Antibody substitutions against a PDZ domain of human Multiple PDZ domain protein

An arginine on a loop marks this site on the target, a PDZ domain of human Multiple PDZ domain protein. The site also takes in strands and a helix, and the binder is an antibody Fv. All structures and binding effects here are computed, not measured.

Target: TIELQKKPGKGLGLSIVGKRNDTGVFVSDIVKGGIADADGRLMQGDQILMVNGEDVRNATQEAVAALLKCSLGTVTLEVGRIK

Starting antibody: VH: QVQLVQSGAEVKKPGASVKVSCKASGYTFTMHDLHWVRQAPGQGLEWMGRIDGDDGDTKYAPRLQDRVTMTRDTSTSTVYMELSSLRSEDTAVYYCARLPYFGEAGAYWGQGTTVTVSS VL: DVVMTQSPLSLPVTLGQPASISCKSSQSLVLPDVFTLLNWFQQRPGQSPRRLIYEASNRDSGVPDRFSGSGSGTDFTLKISRVEAEDVGVYYCMQNVQEPYTFGQGTRLEIK

Modelled complex:
């Protein structure tokens, strides 16, 4: 998995989505030129597992989006990738 | 550089069917829905439905649900919309669009496909 | 279905002057997690629609800062601080709280 660090004062530059036939919240888009893009470790399709130590494996897409939106400063993510 | 490229204009007679394609590029097709929106001449926008790029799950506008079918082909990143039992009021420009639930994801529209239904 | 009602439907404006378009929804567009799922689109003559504003007040990438969105609950406003010739077109609000997604009737902006 990959951990990412958000810098204060900037959005992460990523968008997420839940899947209709599966649990979990996944990266749907990485904004070109944003923080997540510049970091380079995250990919579309990665599952968001933890946000700042909070387990979100069973959270709704709305709850995860709110966590990401409302966080200020450093945001720590753990992600999972299946290939 | 997300692109949605649609098939060309169609002229149909009442009672026929039309199938419009929309080829997506520049993003991971299976991570997004694609929507169809139409616009009759001089009129506003009407949402027709959407299809999930991952599992193909569909939702159609109630007014159209017994005449519209949407499918997708993940190997070609292409969505299809078929409208049957055409009537003159189905004359419109048909757009495919990526209309994300959370707006940080970009929204994109195809160039539109003109379908003319005339006797 | 959520009904979206725009006013005015026709909006003649002098170049350089402000413009304001109202959109009202038949039910709240606010989700419990503080998201307001109201979008504004611009359709220039002969072109596909283009998103200007998402989540009521956020400008989409590449949209000039003379465009701003505001509002809450069921009442929303798109403002153009100084109308330019390129702003001619039809403006639509759209809700994506629930399917079917629904649009306002459109507001035709013209230079008088």
């Amino acid at each position: 998995t990959i951990e990412l660090q958000k810098k204060p004062g900037k959005g992460l530059g990523l968008s997420i989505v839940g899947k209709r036939n599966d649990t979990g919240v996944f990266v749907s888009d990485i904004v070109k030129g944003g923080i997540a893009d510049a970091d380079g470790r995250l990919m579309q399709g990665d599952q968001i597992l933890m946000v700042n130590g909070e387990d979100v494996r069973n959270a709704t897409q709305e709850a995860v989006a709110a966590l990401l939106k409302c966080s200020l400063g450093t945001v720590t993510l753990e992600v999972g990738r299946i290939k | 550089q997300v692109q949605l490229v649609q098939s060309g204009a169609e002229v149909k007679k009442p009672g026929a069917s039309v199938k419009v394609s929309c080829k997506a590029s520049g993003y991971t097709f299976t991570m997004h829905d694609l929507h169809w929106v139409r616009q009759a001449p001089g009129q506003g926008l009407e949402w027709m439905g959407r299809i999930d790029g991952d599992d193909g799950d569909t939702k159609y506008a109630p007014r159209l649900q017994d005449r519209v079918t949407m499918t997708r082909d993940t190997s070609t990143s292409t969505v299809y919309m078929e409208l049957s039992s055409l009537r003159s009021e189905d004359t419109a420009v048909y757009y495919c669009a990526r209309l994300p639930y959370f707006g940080e994801a970009g929204a994109y529209w195809g160039q539109g496909t003109t379908v003319t239904v005339s006797s | 279905d959520v009904v979206m009602t725009q006013s005015p439907l026709s909006l003649p404006v002098t170049l350089g002057q402000p413009a304001s378009i109202s959109c009202k929804s038949s039910q709240s567009l606010v989700l419990p997690d503080v998201f307001t799922l109201l979008n504004w689109f611009q359709q220039r003559p002969g072109q596909s629609p283009r998103r200007l504003i998402y989540e009521a007040s956020n400008r989409d990438s590449g949209v000039p800062d003379r465009f701003s969105g505001s509002g809450s609950g069921t009442d929303f406003t798109l403002k153009i601080s100084r109308v330019e010739a390129e702003d001619v077109g039809v403006y639509y609000c759209m809700q994506n709280v629930q399917e079917p997604y629904t649009f306002g009737q459109g507001t035709r902006l013209e230079i008088k």

Numbering is sequential along each chain. The starting antibody is the first lead, and each mutant is made from the current lead and compared with it.

Heavy-chain Asp52 forms a salt bridge with target Arg20, and heavy-chain Phe102 rests against target Ile16, Gln61, Glu62 and Ala65. What is your call on D52N with F102P: keep, cut or indifferent? Cut; predicted binding worsens greatly. No reliable pose emerges, so lost charge and a constrained backbone are only possible causes.

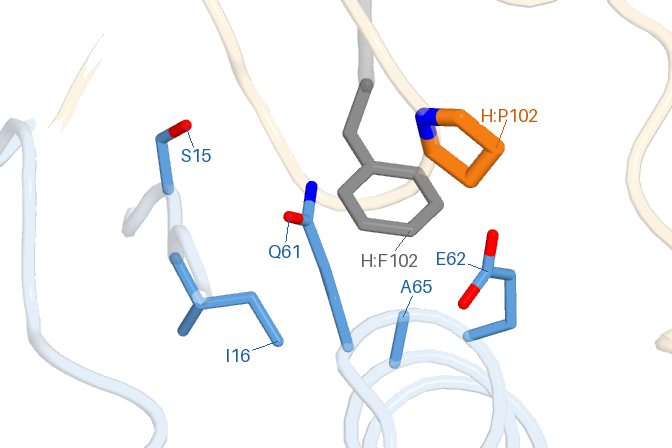
Heavy-chain F102P, old side chain gray and new orange, with target Ile16, Gln61, Glu62 and Ala65 in blue. Throughout, dashed lines are the polar contacts of just the one model drawn; the text counts only contacts that most of the models share.

Heavy-chain Asp52 pairs with target Arg20, while heavy-chain Glu104 grazes target Leu14, Ser15 and Val31. Does the D52W, E104W mutant bind less or more avidly? Far less avidly, by prediction. Its placement is uncertain, but the tryptophans may be too bulky.

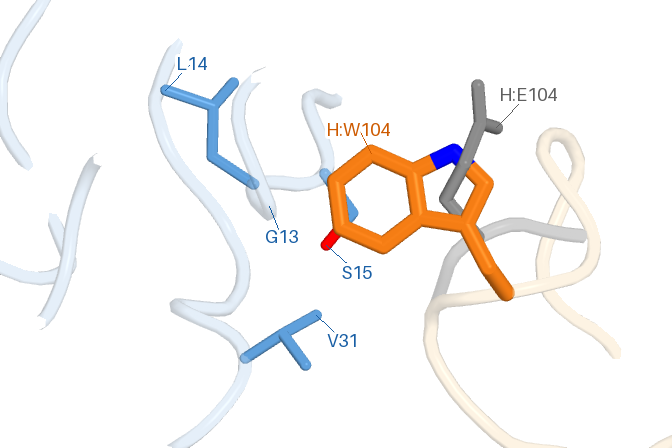
Heavy-chain E104W with target Gly13, Leu14, Ser15 and Val31.

Light-chain Asp33 touches target Glu62, and light-chain Phe35 covers target Ala65, Ala66 and Lys69. What is the expected outcome of D33R with F35S? Binding is expected to be impaired. The arginine meets target Ala66, while the serine scarcely reaches Lys69, probably leaving the helix less well covered.

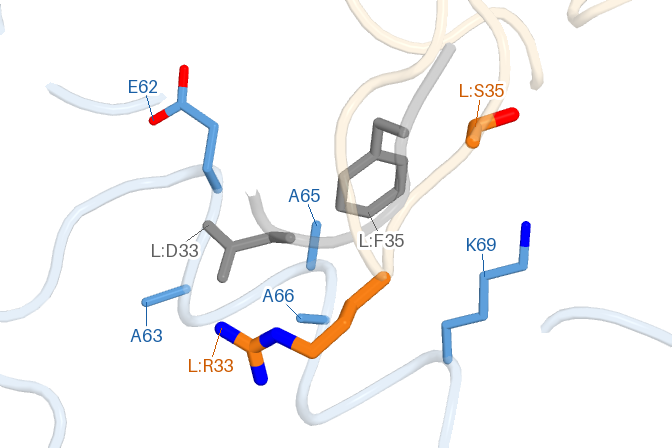
Light-chain D33R and F35S with target Glu62, Ala65, Ala66 and Lys69.

Heavy-chain Met31 lies against target Ser28 and Gly45, and light-chain Phe35 against the helix. Is M31H with F35E a gain, a loss or a wash? A large predicted loss. Both replace hydrophobic side chains with polar ones, but there is no dependable pose to explain the result.

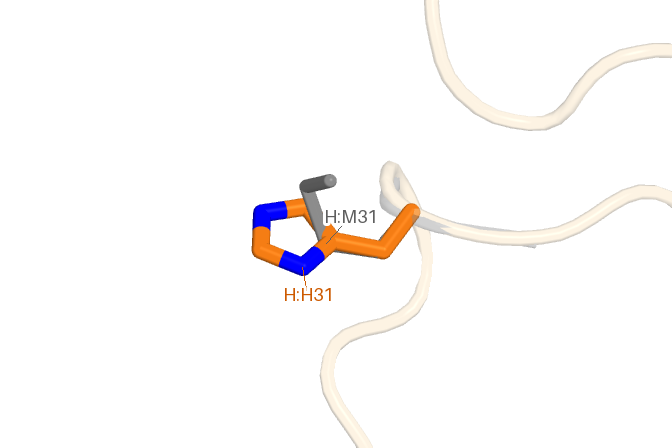
Heavy-chain M31H, the old binder laid onto the new pose, with no target residue near enough to draw.

Heavy-chain Phe102 spans target Ile16 and the helix, while heavy-chain Glu104 only brushes the target. True or false: F102L with E104P weakens binding? False; predicted binding strengthens, and this becomes the current lead. The leucine retains target Glu62 and Ala65, the proline settles against target Gly13, Leu14, Ser15 and Val31, and heavy-chain Ala105 gains a backbone hydrogen bond to target Ser15. Proline plausibly suits this uncharged patch and steadies the loop, though neither substitution is tested alone.

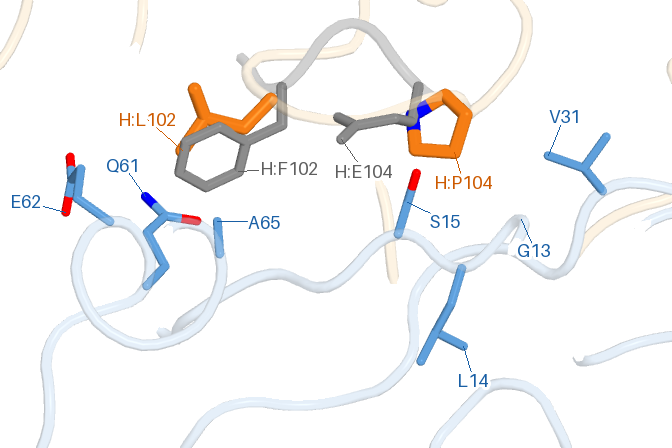
Heavy-chain F102L and E104P with target Gly13, Leu14, Ser15, Val31, Glu62 and Ala65.

Heavy-chain Thr28 hydrogen-bonds to target Gln44 through side chain and backbone, and heavy-chain Met31 meets target Ser28 and Gly45. Verdict on T28I with M31L? Predicted to be beneficial, and both carry forward. The isoleucine loses the side-chain bond but stays against Gln44, which the leucine also reaches while keeping methionine's contacts. Better nonpolar packing may outweigh the lost bond.

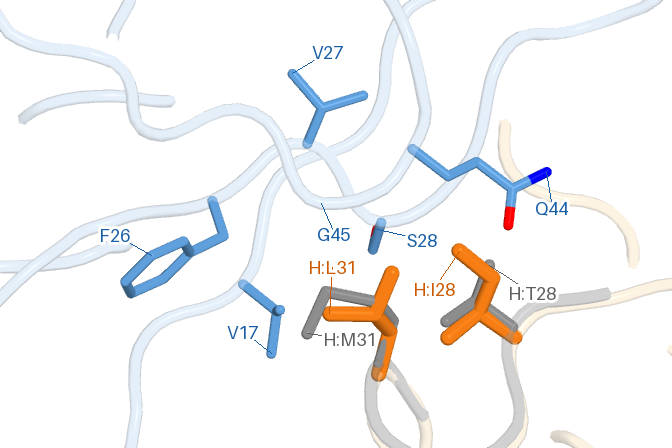
Heavy-chain T28I and M31L with target Ser28, Gln44 and Gly45.

Light-chain Pro32 and Val97 make no lasting target contact. Keep, cut or indifferent on P32L with V97F? Keep; predicted binding improves slightly, and both join the current lead. The leucine reaches target Glu62, and light-chain Glu55 gains a salt bridge to target Lys69. These helix contacts may explain the gain, since the phenylalanine finds no steady target partner.

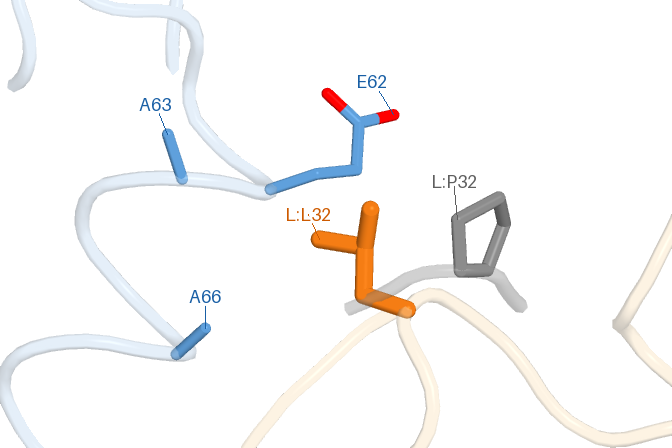
Light-chain P32L with target Glu62, Ala63 and Ala66.

Heavy-chain Leu31 touches target Ser28, Gln44 and Gly45, and heavy-chain Asp55 hydrogen-bonds to target Asn21. Would you expect L31Y with D55Y to bind less or more avidly? Far less avidly, as modelled. The tyrosines find contacts, at 31 with target Val17, Phe26, Ser28 and Gly45 and at 55 with Asn21, but heavy-chain Asp57 loses its salt bridge to target Arg20. The added bulk may disturb the acidic cluster there.

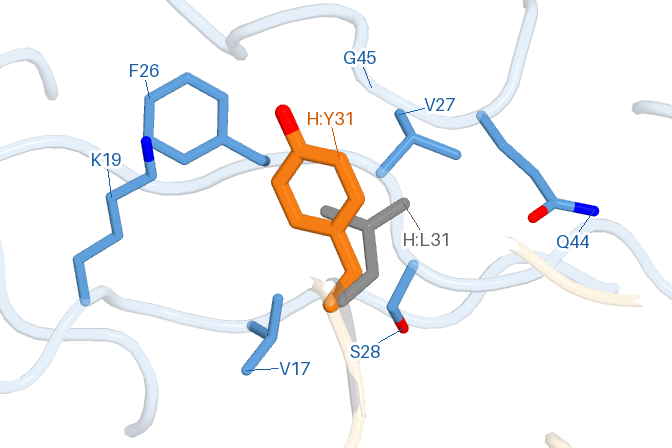
Heavy-chain L31Y with target Val17, Phe26, Ser28 and Gly45.

Heavy-chain Tyr101 leans on target Gln61 and hydrogen-bonds to target Glu62, which light-chain Leu32 also touches. What should follow from Y101N with L32M? Impaired binding is predicted. The methionine adds target Ala63, but the asparagine hardly reaches the helix, suggesting it is too short to replace tyrosine.

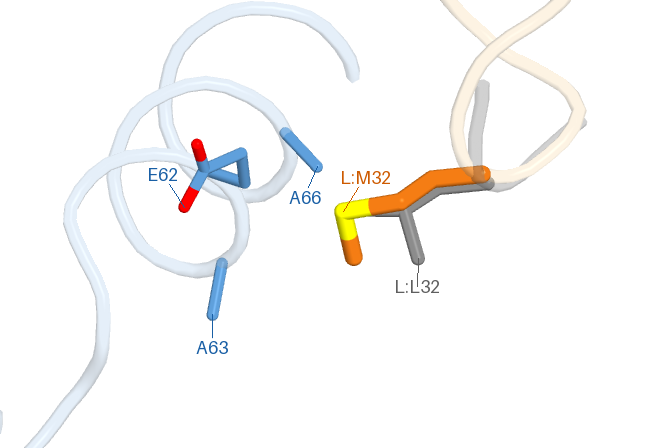
Light-chain L32M with target Glu62, Ala63 and Ala66.

Heavy-chain Gly103 skims target Ser15, and heavy-chain Pro104 sits against target Gly13, Leu14, Ser15 and Val31. Quick check on G103H with P104L: gain, loss or wash? A predicted loss. The histidine makes no steady contact, and the leucine gives up Gly13 and Val31. Glycine and proline may support a loop shape that fits better.

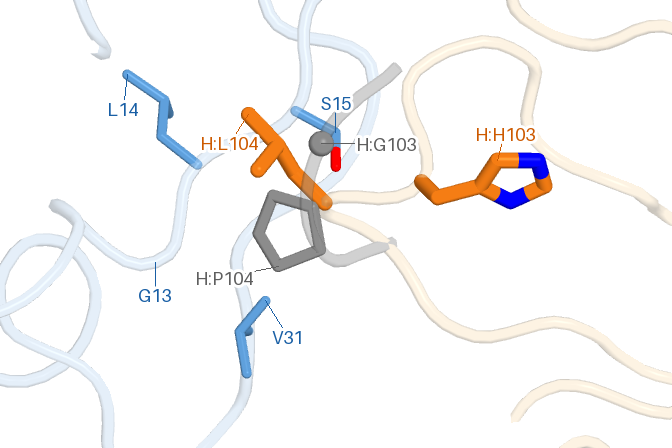
Heavy-chain G103H and P104L with target Gly13, Leu14, Ser15 and Val31.

Heavy-chain Leu31 meets target Ser28, Gln44 and Gly45, while heavy-chain Ala105 touches target Asp29 and bonds to target Ser15. True or false: L31H with A105L makes a weaker binder? True; it is predicted to be far weaker. No trustworthy pose forms, as with the earlier histidine at this position, which casts suspicion on that residue without isolating it.

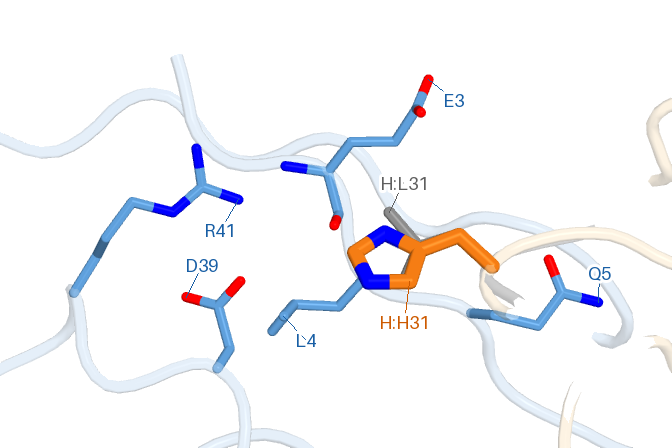
Heavy-chain L31H, the old binder laid onto the new pose, with target Glu3, Leu4, Gln5, Asp39 and Arg41.

Light-chain Phe35 covers target Ala65, Ala66 and Lys69, and light-chain Glu55 pairs with that lysine. Verdict on F35L with E55Q? Detrimental to predicted binding. The leucine trades Lys69 for target Glu62, and the glutamine reduces the salt bridge to a hydrogen bond. A looser hold on the lysine is the likely cost.

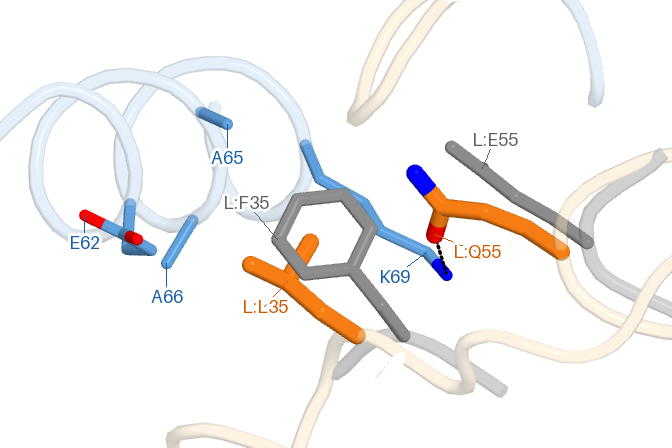
Light-chain F35L and E55Q with target Glu62, Ala65, Ala66 and Lys69.

Heavy-chain Asp52 pairs with target Arg20, and heavy-chain Ala105 contacts target Ser15 and Asp29. Your call on D52N with A105G: keep, cut or indifferent? Cut; predicted binding worsens slightly. The asparagine only grazes Arg20, and heavy-chain Asp33 loses its bridge there; the glycine keeps just the Ser15 bond. New bonds from heavy-chain Asp55 to Arg20 and heavy-chain Gly106 to Asp29 may soften the loss.

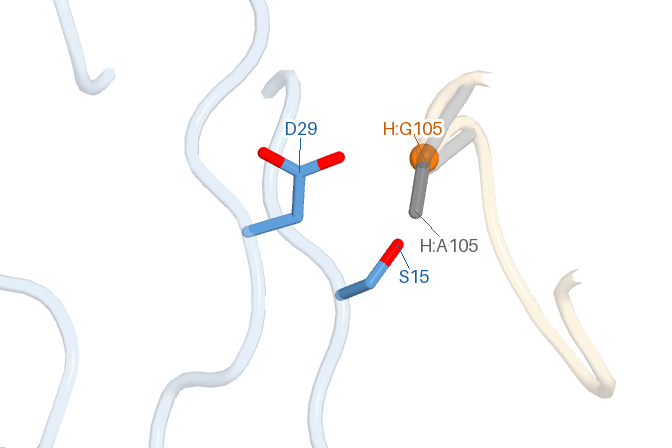
Heavy-chain A105G with target Ser15 and Asp29.

Light-chain Leu31 rests on target Glu62, and light-chain Glu99 lies at the fringe of target Arg20. Does L31T with E99Q bind less or more avidly? Less avidly, by prediction. Neither new residue holds a target contact, and threonine is probably too short to reach the helix.

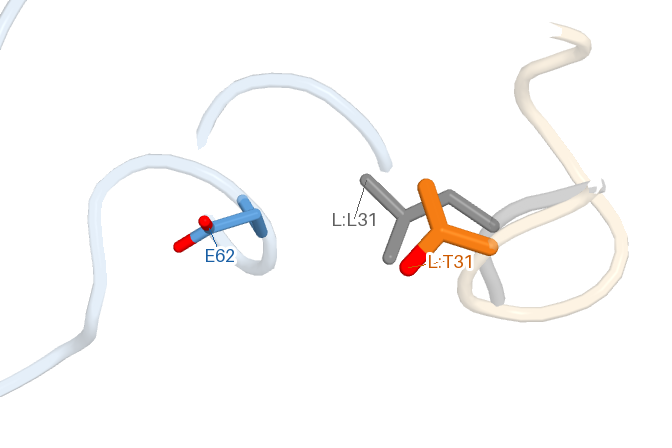
Light-chain L31T with target Glu62.

Heavy-chain Arg50 sits near the like-charged target Arg20. Light-chain Val34 touches target Ala66, Lys69 and Cys70, with a backbone hydrogen bond to the lysine. What outcome do you expect from R50Q with V34W? Binding is predicted to be greatly impaired. The glutamine just brushes Arg20, heavy-chain Asp57 loses its bridge there, and the tryptophan keeps valine's neighbors without the bond. Arg50 may organize the nearby acids, or tryptophan may crowd the helix.

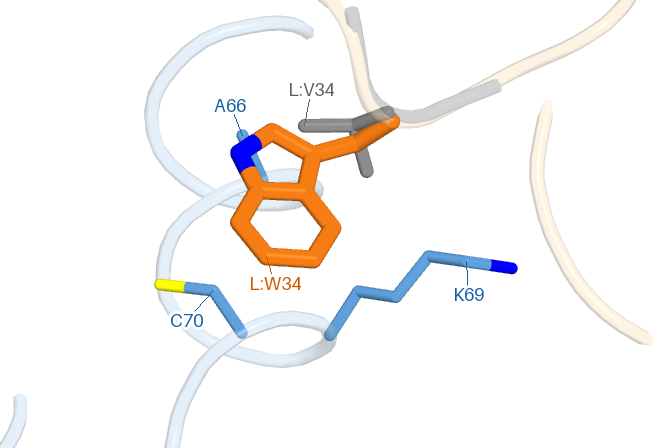
Light-chain V34W with target Ala66, Lys69 and Cys70.

Heavy-chain Asp54 lightly touches target Lys19, and light-chain Phe35 covers the helix. D54R with F35E: gain, loss or wash? A predicted wash, so the current lead stays. The arginine approaches the like-charged Lys19 but hydrogen-bonds to the backbone of target Arg20. The glutamate takes over the bridge to target Lys69 from light-chain Glu55. Gains and losses plausibly cancel.

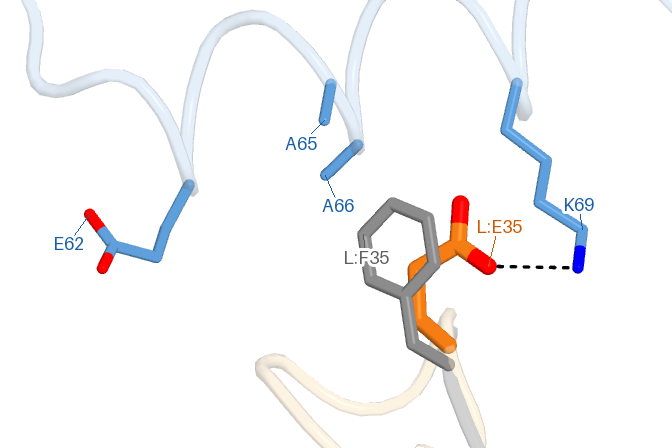
Light-chain F35E with target Glu62, Ala65, Ala66 and Lys69.

Heavy-chain Asp52 bridges to target Arg20, and heavy-chain Tyr101 engages target Gln61 and Glu62. True or false: D52N with Y101F weakens binding? True, in the prediction. The asparagine and heavy-chain Asp33 both lack a bridge to Arg20, and the phenylalanine touches Glu62 without a hydrogen bond. Either polar loss could matter.

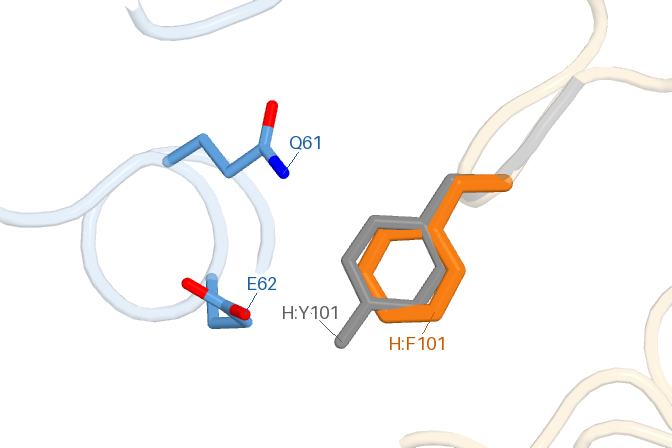
Heavy-chain Y101F with target Gln61 and Glu62.

Heavy-chain Tyr27 grazes target Gln44, and heavy-chain Ala105 contacts target Ser15 and Asp29. Verdict on Y27M with A105R? Strongly detrimental, as computed. The methionine has no steady contact. The arginine keeps alanine's partners, but heavy-chain Leu31 loses its contact with target Ser28 and heavy-chain His32 its hydrogen bond there, perhaps because of crowding.

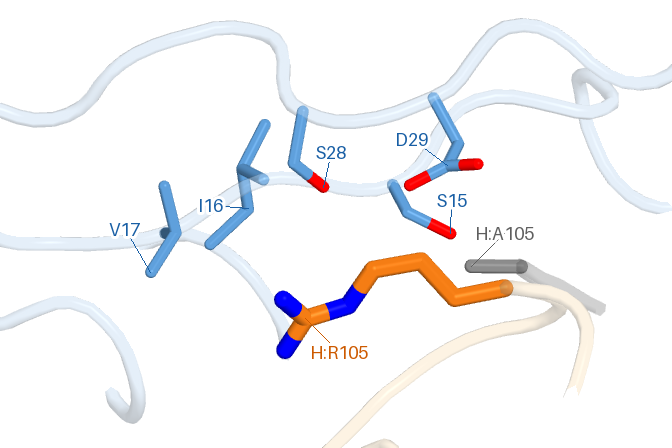
Heavy-chain A105R with target Ser15, Ser28 and Asp29.

Heavy-chain Asp52 pairs with target Arg20, and heavy-chain Gly106 skirts target Asp29. Keep, cut or indifferent on D52N with G106E? Cut; predicted binding worsens. Arg20 gains heavy-chain Asp55 as a partner but again loses heavy-chain positions 52 and 33. The glutamate hardly touches Asp29 and may be repelled by it.

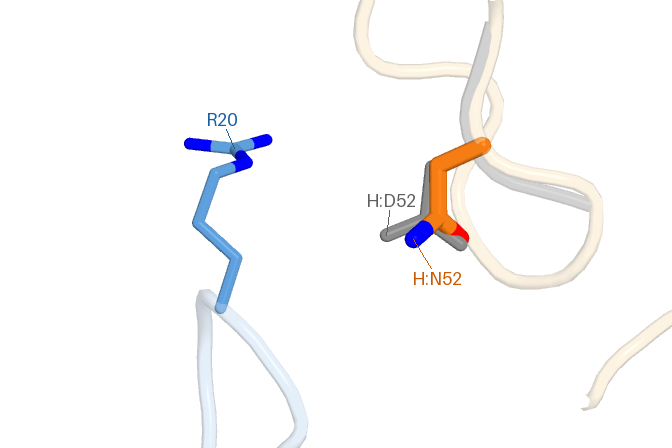
Heavy-chain D52N with target Arg20.

The best design overall carries heavy-chain T28I, M31L, F102L and E104P with light-chain P32L and V97F. It is predicted to bind far better than the start, with a confidently modelled interface.

Final antibody: VH: QVQLVQSGAEVKKPGASVKVSCKASGYIFTLHDLHWVRQAPGQGLEWMGRIDGDDGDTKYAPRLQDRVTMTRDTSTSTVYMELSSLRSEDTAVYYCARLPYLGPAGAYWGQGTTVTVSS VL: DVVMTQSPLSLPVTLGQPASISCKSSQSLVLLDVFTLLNWFQQRPGQSPRRLIYEASNRDSGVPDRFSGSGSGTDFTLKISRVEAEDVGVYYCMQNFQEPYTFGQGTRLEIK

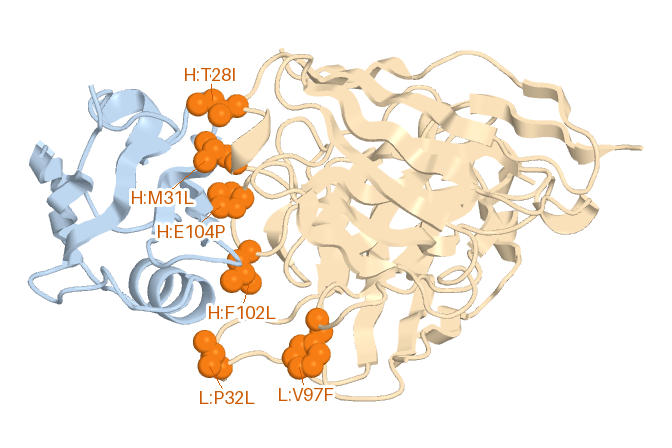
The final complex, target pale blue and binder pale orange, with side chains that differ from the start as orange spheres.

Because substitutions come in pairs, preferences at single positions are inferences. The predictions favor an acidic cluster around target Arg20, made of heavy-chain Asp33, Asp52 and Asp57; every mutant that replaces Asp52 fares worse. Near target Ser28 and Gln44 they favor aliphatic heavy-chain Ile28 and Leu31, and beside target Ser15, compact heavy-chain Pro104 and Ala105.

Along the target helix, they favor hydrophobic cover from heavy-chain Leu102 and light-chain Leu31, Leu32, Val34 and Phe35, though glutamate at 35 is tolerated in one pairing. Polar partners complete the fit: heavy-chain Tyr101 for target Glu62, and an acid such as light-chain Glu55 for target Lys69. The predictions argue against histidine or tyrosine at heavy-chain 31, large side chains at heavy-chain 105, and short polar replacements that pull back from the helix.